# Swaps in a minibinder against RNA polymerase subunit G

The target is DNA-directed RNA polymerase subunit G from Fervidicoccus.

Target sequence: MTMTSLKFENLEISKISPSIIPSVFESIARSPAGLEVTFEFHAKMQLSYKEGEKLSLSISSQRLEPSGPSSLCGKATLYSIKQKEGKLIYLFSAGGLILRLSSPSQLEGLEVSTDYYFCIDMV

Starting binder: GEGEGAEDPFYNKNFKYSPEQQLLSNVVMLAEDEDQLNEVMKDVAKLLKEKDPKKREKLLKKIAKKLKLSPKEAKKFIKENKKDLDEIEKARQ

Here is the predicted structure of the unmutated complex.
Amino acid sequence: MTMTSLKFENLEISKISPSIIPSVFESIARSPAGLEVTFEFHAKMQLSYKEGEKLSLSISSQRLEPSGPSSLCGKATLYSIKQKEGKLIYLFSAGGLILRLSSPSQLEGLEVSTDYYFCIDMV
Amino acid sequence: GEGEGAEDPFYNKNFKYSPEQQLLSNVVMLAEDEDQLNEVMKDVAKLLKEKDPKKREKLLKKIAKKLKLSPKEAKKFIKENKKDLDEIEKARQ
Repeated sequence: MTMTSLKFENLEISKISPSIIPSVFESIARSPAGLEVTFEFHAKMQLSYKEGEKLSLSISSQRLEPSGPSSLCGKATLYSIKQKEGKLIYLFSAGGLILRLSSPSQLEGLEVSTDYYFCIDMV
Repeated sequence: GEGEGAEDPFYNKNFKYSPEQQLLSNVVMLAEDEDQLNEVMKDVAKLLKEKDPKKREKLLKKIAKKLKLSPKEAKKFIKENKKDLDEIEKARQ
């Protein structure tokens, strides 16, 4: 059984915009290493992310603890890994909200049709 | 039903699993890649706003076609999601 623990630091939010789905918002954050994270969140979650803020993303086989009230933690299914324009695109779904990773290289320990815990934390 | 075994996928937020989220969950993971997902979600957004049962069914058929579901899968998809849409409409009243 593979145990997975990944952490991505210094993700800076570059854009926050409404989704075409009502009450859903999309945040795009990028690391200096070339990782792009797009995550959706719902108006009812009462989150107030801003452009320029720094995040970390943790993905684990084991349940994660939020670092504070601005954290977004959940359980998501990785349902798609596809190569696109030289990047690997990982699509996770948590209750129908998307977590999307675009990575210049393969992320270790991630398997399609597998559930992972994740936390997005403010730094 | 939905309240029996359903867990909130966001355990540090008070975010309850709604009929709208159930529809999204039924559709999102059927997409093979992000391009297909984006095209399908355009129709899902229209579906969530549509109140006419005949137009809702037409949109469900369009979504099933874009997802490349077999005839058997499409029939099940339409039947199940039509039920969820009825629940959404009841909740608005």

All structures and binding effects here are computed predictions, not laboratory measurements.

## Step 1: N12->D + L37->A

Is N12->D + L37->A something I'd regret ordering?

Result: Probably; predicted binding is far worse. The binder's loop residue N12 hydrogen-bonds to the backbone of target S71 and C73, and L37 in helix 2 rests against target I98. After the swaps, no reliable bound arrangement emerges. Aspartate lacks asparagine's hydrogen-bond donor and alanine shortens a hydrophobic contact, so either could be responsible. The starting design remains the baseline.

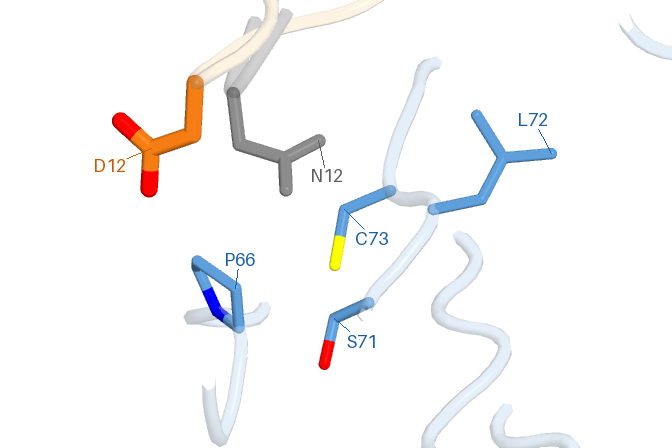
N12->D beside target P66, S71, L72 and C73, with the old side chain gray, the new one orange and target residues blue. Throughout, dashed lines are the polar contacts of just the one model drawn; the text goes by what most predictions agree on, which may be fewer bonds.

## Step 2: N38->D

After N38->D, does the binder hold the target more or less avidly?

Result: More avidly, the prediction suggests. Neither residue at this helix 2 position makes lasting contact with the target, so contacts do not explain the gain. D38 joins the baseline.

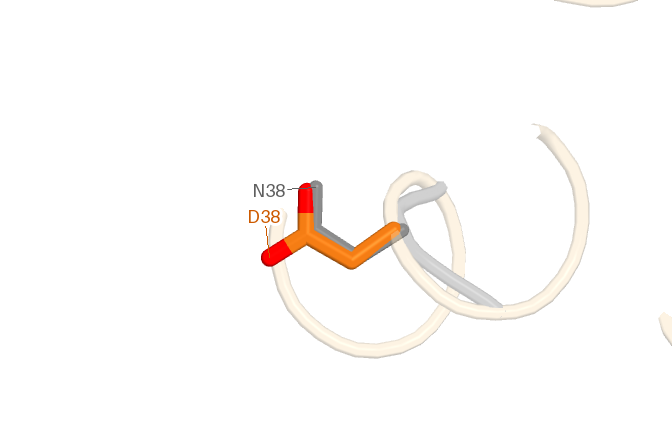
N38->D, with no target residue close enough to draw.

## Step 3: E32->F + K42->F

Is the effect of E32->F + K42->F on affinity enhancing, neutral or detrimental?

Result: Detrimental, as modelled. Binder loop position 32 keeps its backbone hydrogen bond to target S80, and position 42 in helix 2 still touches target I20. The phenylalanines find no new partners, while contacts shift around binder residues 9 to 14. Exposed rings may suit these sites less than charged side chains do. The baseline stays.

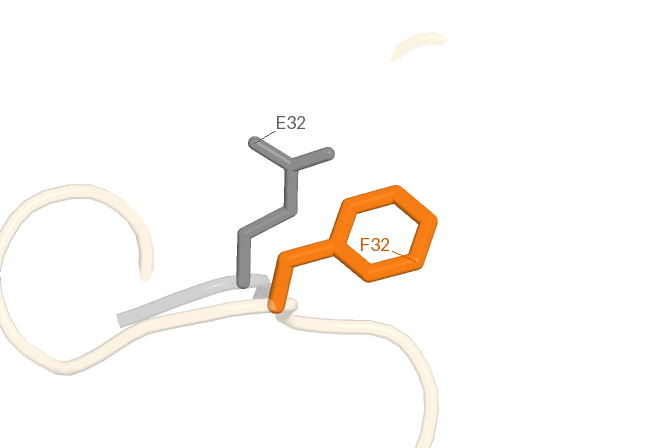
E32->F, with no target residue near enough to show.

## Step 4: M29->R

If you tried M29->R, what would you anticipate for binding?

Result: A large predicted decline. In the binder's helix 1, M29 lies against T77, Y79 and S93 on the target's strands, whereas arginine makes no steady contact. This patch probably prefers a flexible, nonpolar side chain to a charged tip that needs water. M29 stays.

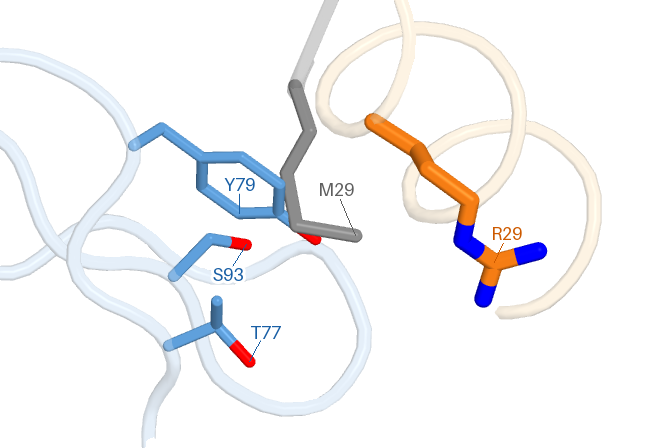
M29->R with target T77, Y79 and S93.

## Step 5: Y11->E

Would I regret ordering Y11->E?

Result: Not really; predicted binding is about the same. The binder's loop residue Y11 packs against target R63, L64, C73, G74 and Y117 and hydrogen-bonds to the L64 backbone. Glutamate keeps only the backbone-to-backbone bond with C73, but adds a salt bridge to R63, albeit near the like-charged target E65. The new charge pair may offset the lost packing. The baseline keeps Y11.

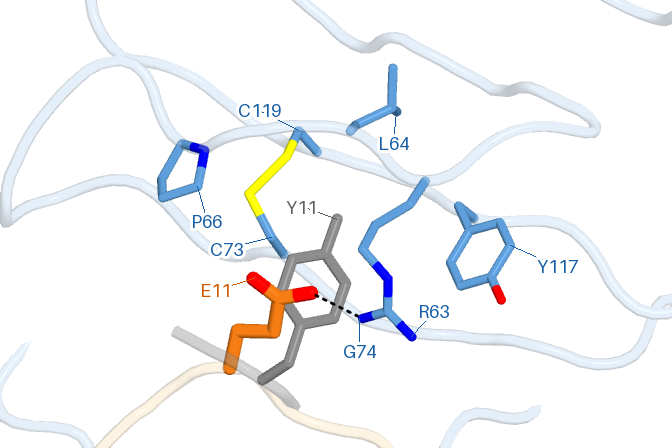
Y11->E among target R63, L64, C73, G74 and Y117.

## Step 6: Y17->M + S25->D

Does Y17->M + S25->D make the binder more or less avid?

Result: More avid, by the prediction. In the baseline, the binder's loop residue Y17 has no steady partner, and S25 in helix 1 only grazes target G95 and G96. M17 now touches G95, while D25 sits against both glycines and hydrogen-bonds to target S93 and the G96 backbone. Glycines leave their backbone accessible, which plausibly suits a short hydrogen-bond acceptor. The credit cannot be divided, and both swaps are carried forward.

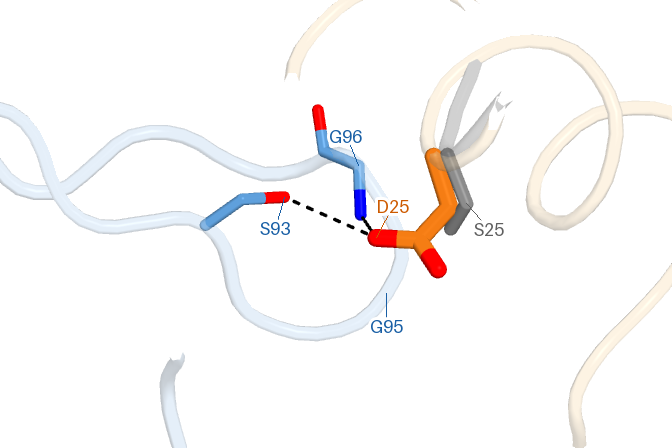
S25->D next to target S93, G95 and G96.

## Step 7: V28->F + M41->K

How would you classify V28->F + M41->K: enhancing, neutral or detrimental?

Result: Enhancing for computed affinity. V28 in the binder's helix 1 touches target Y79 and I98. F28 keeps I98, reaches target I21 and G96, and bonds to Y79 through its backbone. In helix 2, position 41 trades packing on I21 for a salt bridge with target E40. The larger ring may cover the hydrophobic patch while lysine serves its acidic edge. Both enter the baseline.

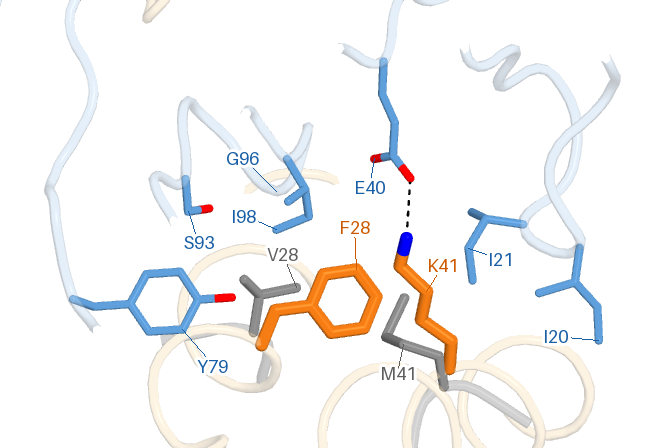
V28->F + M41->K with target I20, I21, E40, Y79, G96 and I98.

## Step 8: E32->R + K42->R

What would you expect from E32->R + K42->R?

Result: Essentially no change in predicted binding. The binder's backbone bond to target S80 and its contact with target I20 both persist. Even a charge reversal at 32 is tolerated here, consistent with a contact made through the backbone. Neither swap is kept.

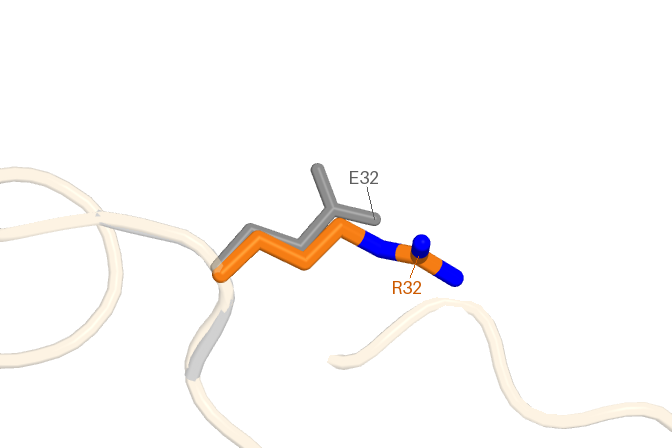
E32->R, with no target residue within drawing range.

## Step 9: L48->A

Is L48->A an order I'd regret?

Result: Probably; modelled binding falls sharply. L48 in the binder's helix 2 only brushes target I21 and P22, and alanine still touches P22. Elsewhere, however, binder Q21 loses its bond to the target's G95 backbone, D25 its bond to S93, and F28 its contact with I21. Leucine may help hold the helices in position, which would make it matter more than its light contact suggests. L48 stays.

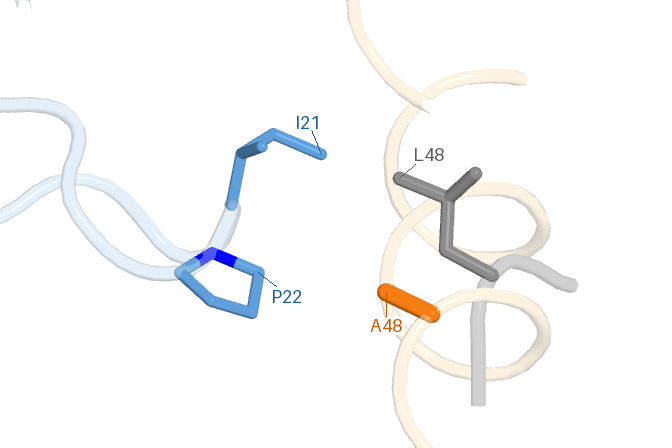
L48->A near target I21 and P22.

## Step 10: K41->I

After K41->I, is binding more or less avid?

Result: Less avid, the prediction indicates. Isoleucine gives up the helix 2 salt bridge to target E40 and leans on target I21, while binder F28 loses I21 and its backbone bond to Y79. This single swap suggests that the charge pair is worth more here than another hydrophobic contact. K41 is retained.

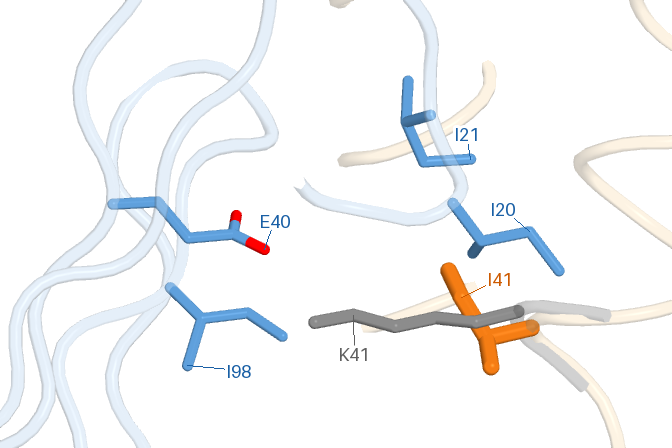
K41->I with target I20, I21, E40 and I98.

## Step 11: F10->V + A31->I

Would you call F10->V + A31->I enhancing, neutral or detrimental?

Result: Strongly detrimental to predicted affinity. The binder's loop residue F10 nestles among target M45, L72, A94, L97 and F118, of which valine reaches only M45. Binder Y11 also loses target L64 and Y117. Loop residue A31, which skims target Y79 and S80, becomes an isoleucine pressed against Y79. This step alone cannot separate lost packing from possible crowding. The baseline stands.

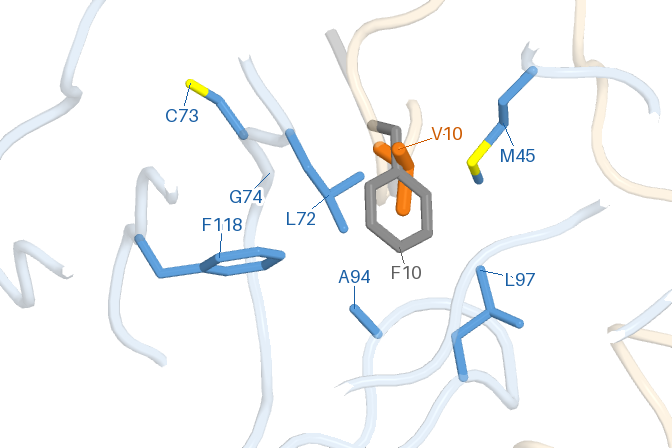
F10->V among target M45, L72, A94, L97 and F118.

## Step 12: F10->Q + L37->F

If you tried F10->Q + L37->F, what outcome would you anticipate?

Result: A steep decline in computed binding. Binder Q10 keeps target M45 and L72 and hydrogen-bonds to the A94 backbone, but loses L97 and F118. In helix 2, F37 keeps target I98 and loses L91. A polar amide in a hydrophobic pocket could be costly, as could a rigid ring replacing leucine. Both swaps are dropped.

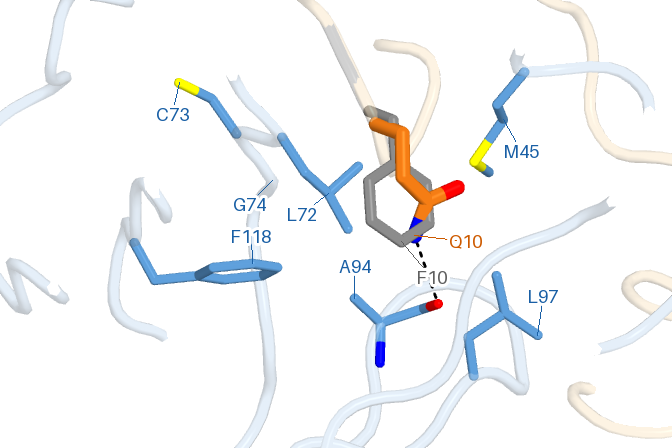
F10->Q with target M45, L72, A94, L97 and F118.

## Step 13: F10->V

Would I regret ordering F10->V by itself?

Result: Not really; predicted binding barely moves. Binder V10 again touches only target M45, but binder N12 gains contact with M45 and N14 bonds to target Q46, perhaps compensating. The drop in step 11 therefore points to A31->I, alone or combined with valine, and less packing at position 10 need not be costly in itself. The baseline keeps F10.

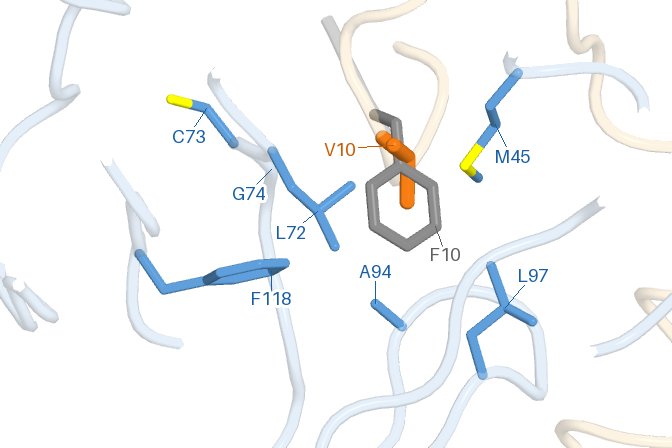
F10->V alongside target M45, L72, A94, L97 and F118.

## Step 14: E7->G + K41->L

With E7->G + K41->L, does the binder bind more or less avidly?

Result: Far less avidly, as modelled. The binder's loop residue E7 loses its salt bridge to target K75, and position 41 again exchanges target E40 for packing on I21. The latter echoes step 10. Losing the E7 bridge or loosening the loop with glycine may deepen the fall, though neither swap is tested alone. The baseline is unchanged.

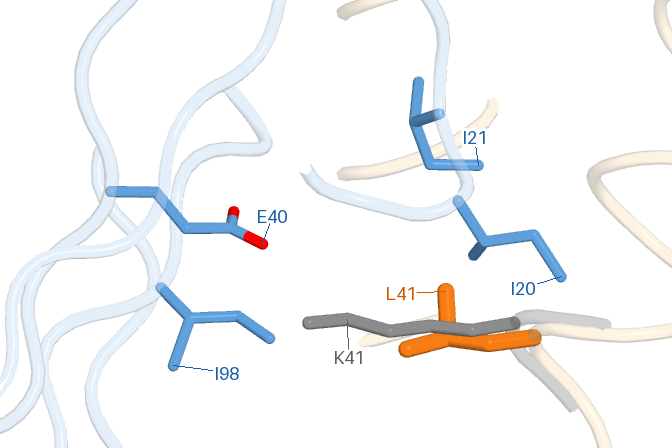
K41->L near target I20, I21, E40 and I98.

## Step 15: F10->H + F28->N

Is F10->H + F28->N enhancing, neutral or detrimental?

Result: Detrimental in the prediction. Binder H10 keeps the pocket contacts except target F118, though neighbouring Y11 loses its backbone bond to target C73. In helix 1, N28 adds hydrogen bonds to target S93 and the G96 backbone but lets go of I21. Both swaps put polar groups on largely hydrophobic surfaces, which the new bonds may not repay. Both phenylalanines stay.

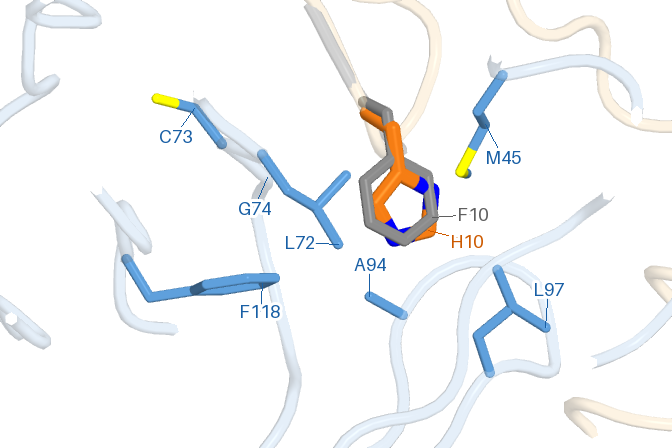
F10->H amid target M45, L72, A94, L97 and F118.

## Step 16: D25->H + E34->W

What would you anticipate from D25->H + E34->W?

Result: A decline in predicted binding. In the binder's helix 1, H25 still bonds to target S93 and the G95 backbone but loses G96. In helix 2, W34 touches target L91 and R100 but forfeits glutamate's salt bridges to K84 and R100. That basic patch probably prefers an acid, although either swap could account for the loss. Neither is kept.

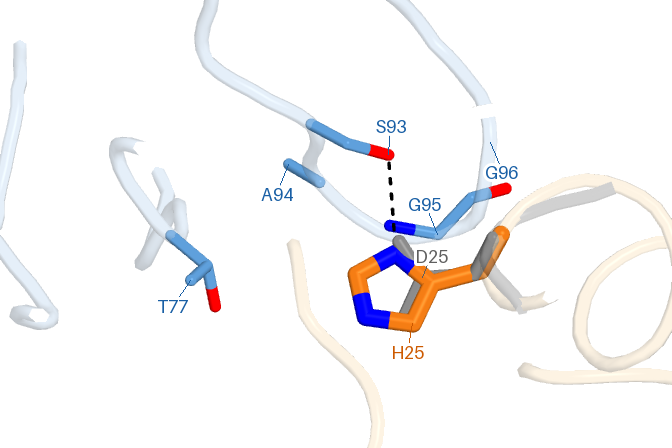
D25->H with target T77, S93, A94, G95 and G96.

## The best design overall

The baseline from step 7 is the best, with a confidently modelled interface and far better predicted binding than the start. It carries Y17->M + S25->D + V28->F + N38->D + M41->K.

Final binder: GEGEGAEDPFYNKNFKMSPEQQLLDNVFMLAEDEDQLDEVKKDVAKLLKEKDPKKREKLLKKIAKKLKLSPKEAKKFIKENKKDLDEIEKARQ

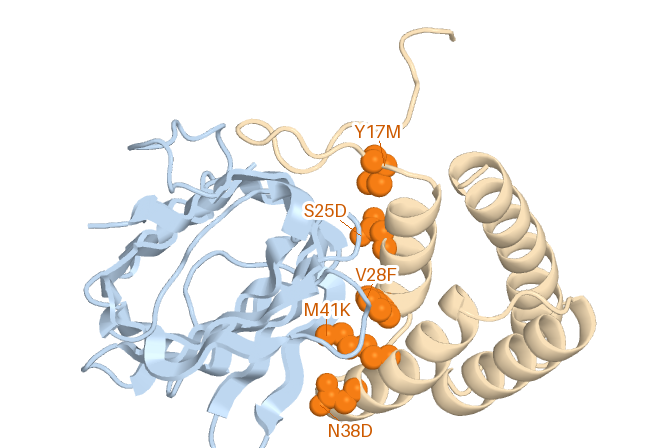
The whole final complex, with the target pale blue, the binder pale orange and the changed side chains as orange spheres.

## What does this target want from a binder?

The predictions favor nonpolar side chains over the target's strands: binder M29 on T77, Y79 and S93, F28 on I21 and I98, and L37 on L91 and I98. Around these, they favor complementary charges, with binder K41 facing target E40, E34 facing K84 and R100, and E7 facing K75. A short acceptor such as binder D25 suits target S93, G95 and G96. Of these residues, only M29 and K41 are supported by single swaps.

Binder residues 9 to 13 supply backbone hydrogen bonds and packing, with some latitude: V10 and E11 are each tolerated. Binder L48 and D38 are favored despite little or no direct contact.

The predictions argue against arginine at binder position 29, alanine at 48 and a hydrophobic replacement for K41. Paired swaps also counsel caution with bulk at 31, polar residues at 10 and 28, aromatics at 32, 34 and 42, and replacing N12 or L37.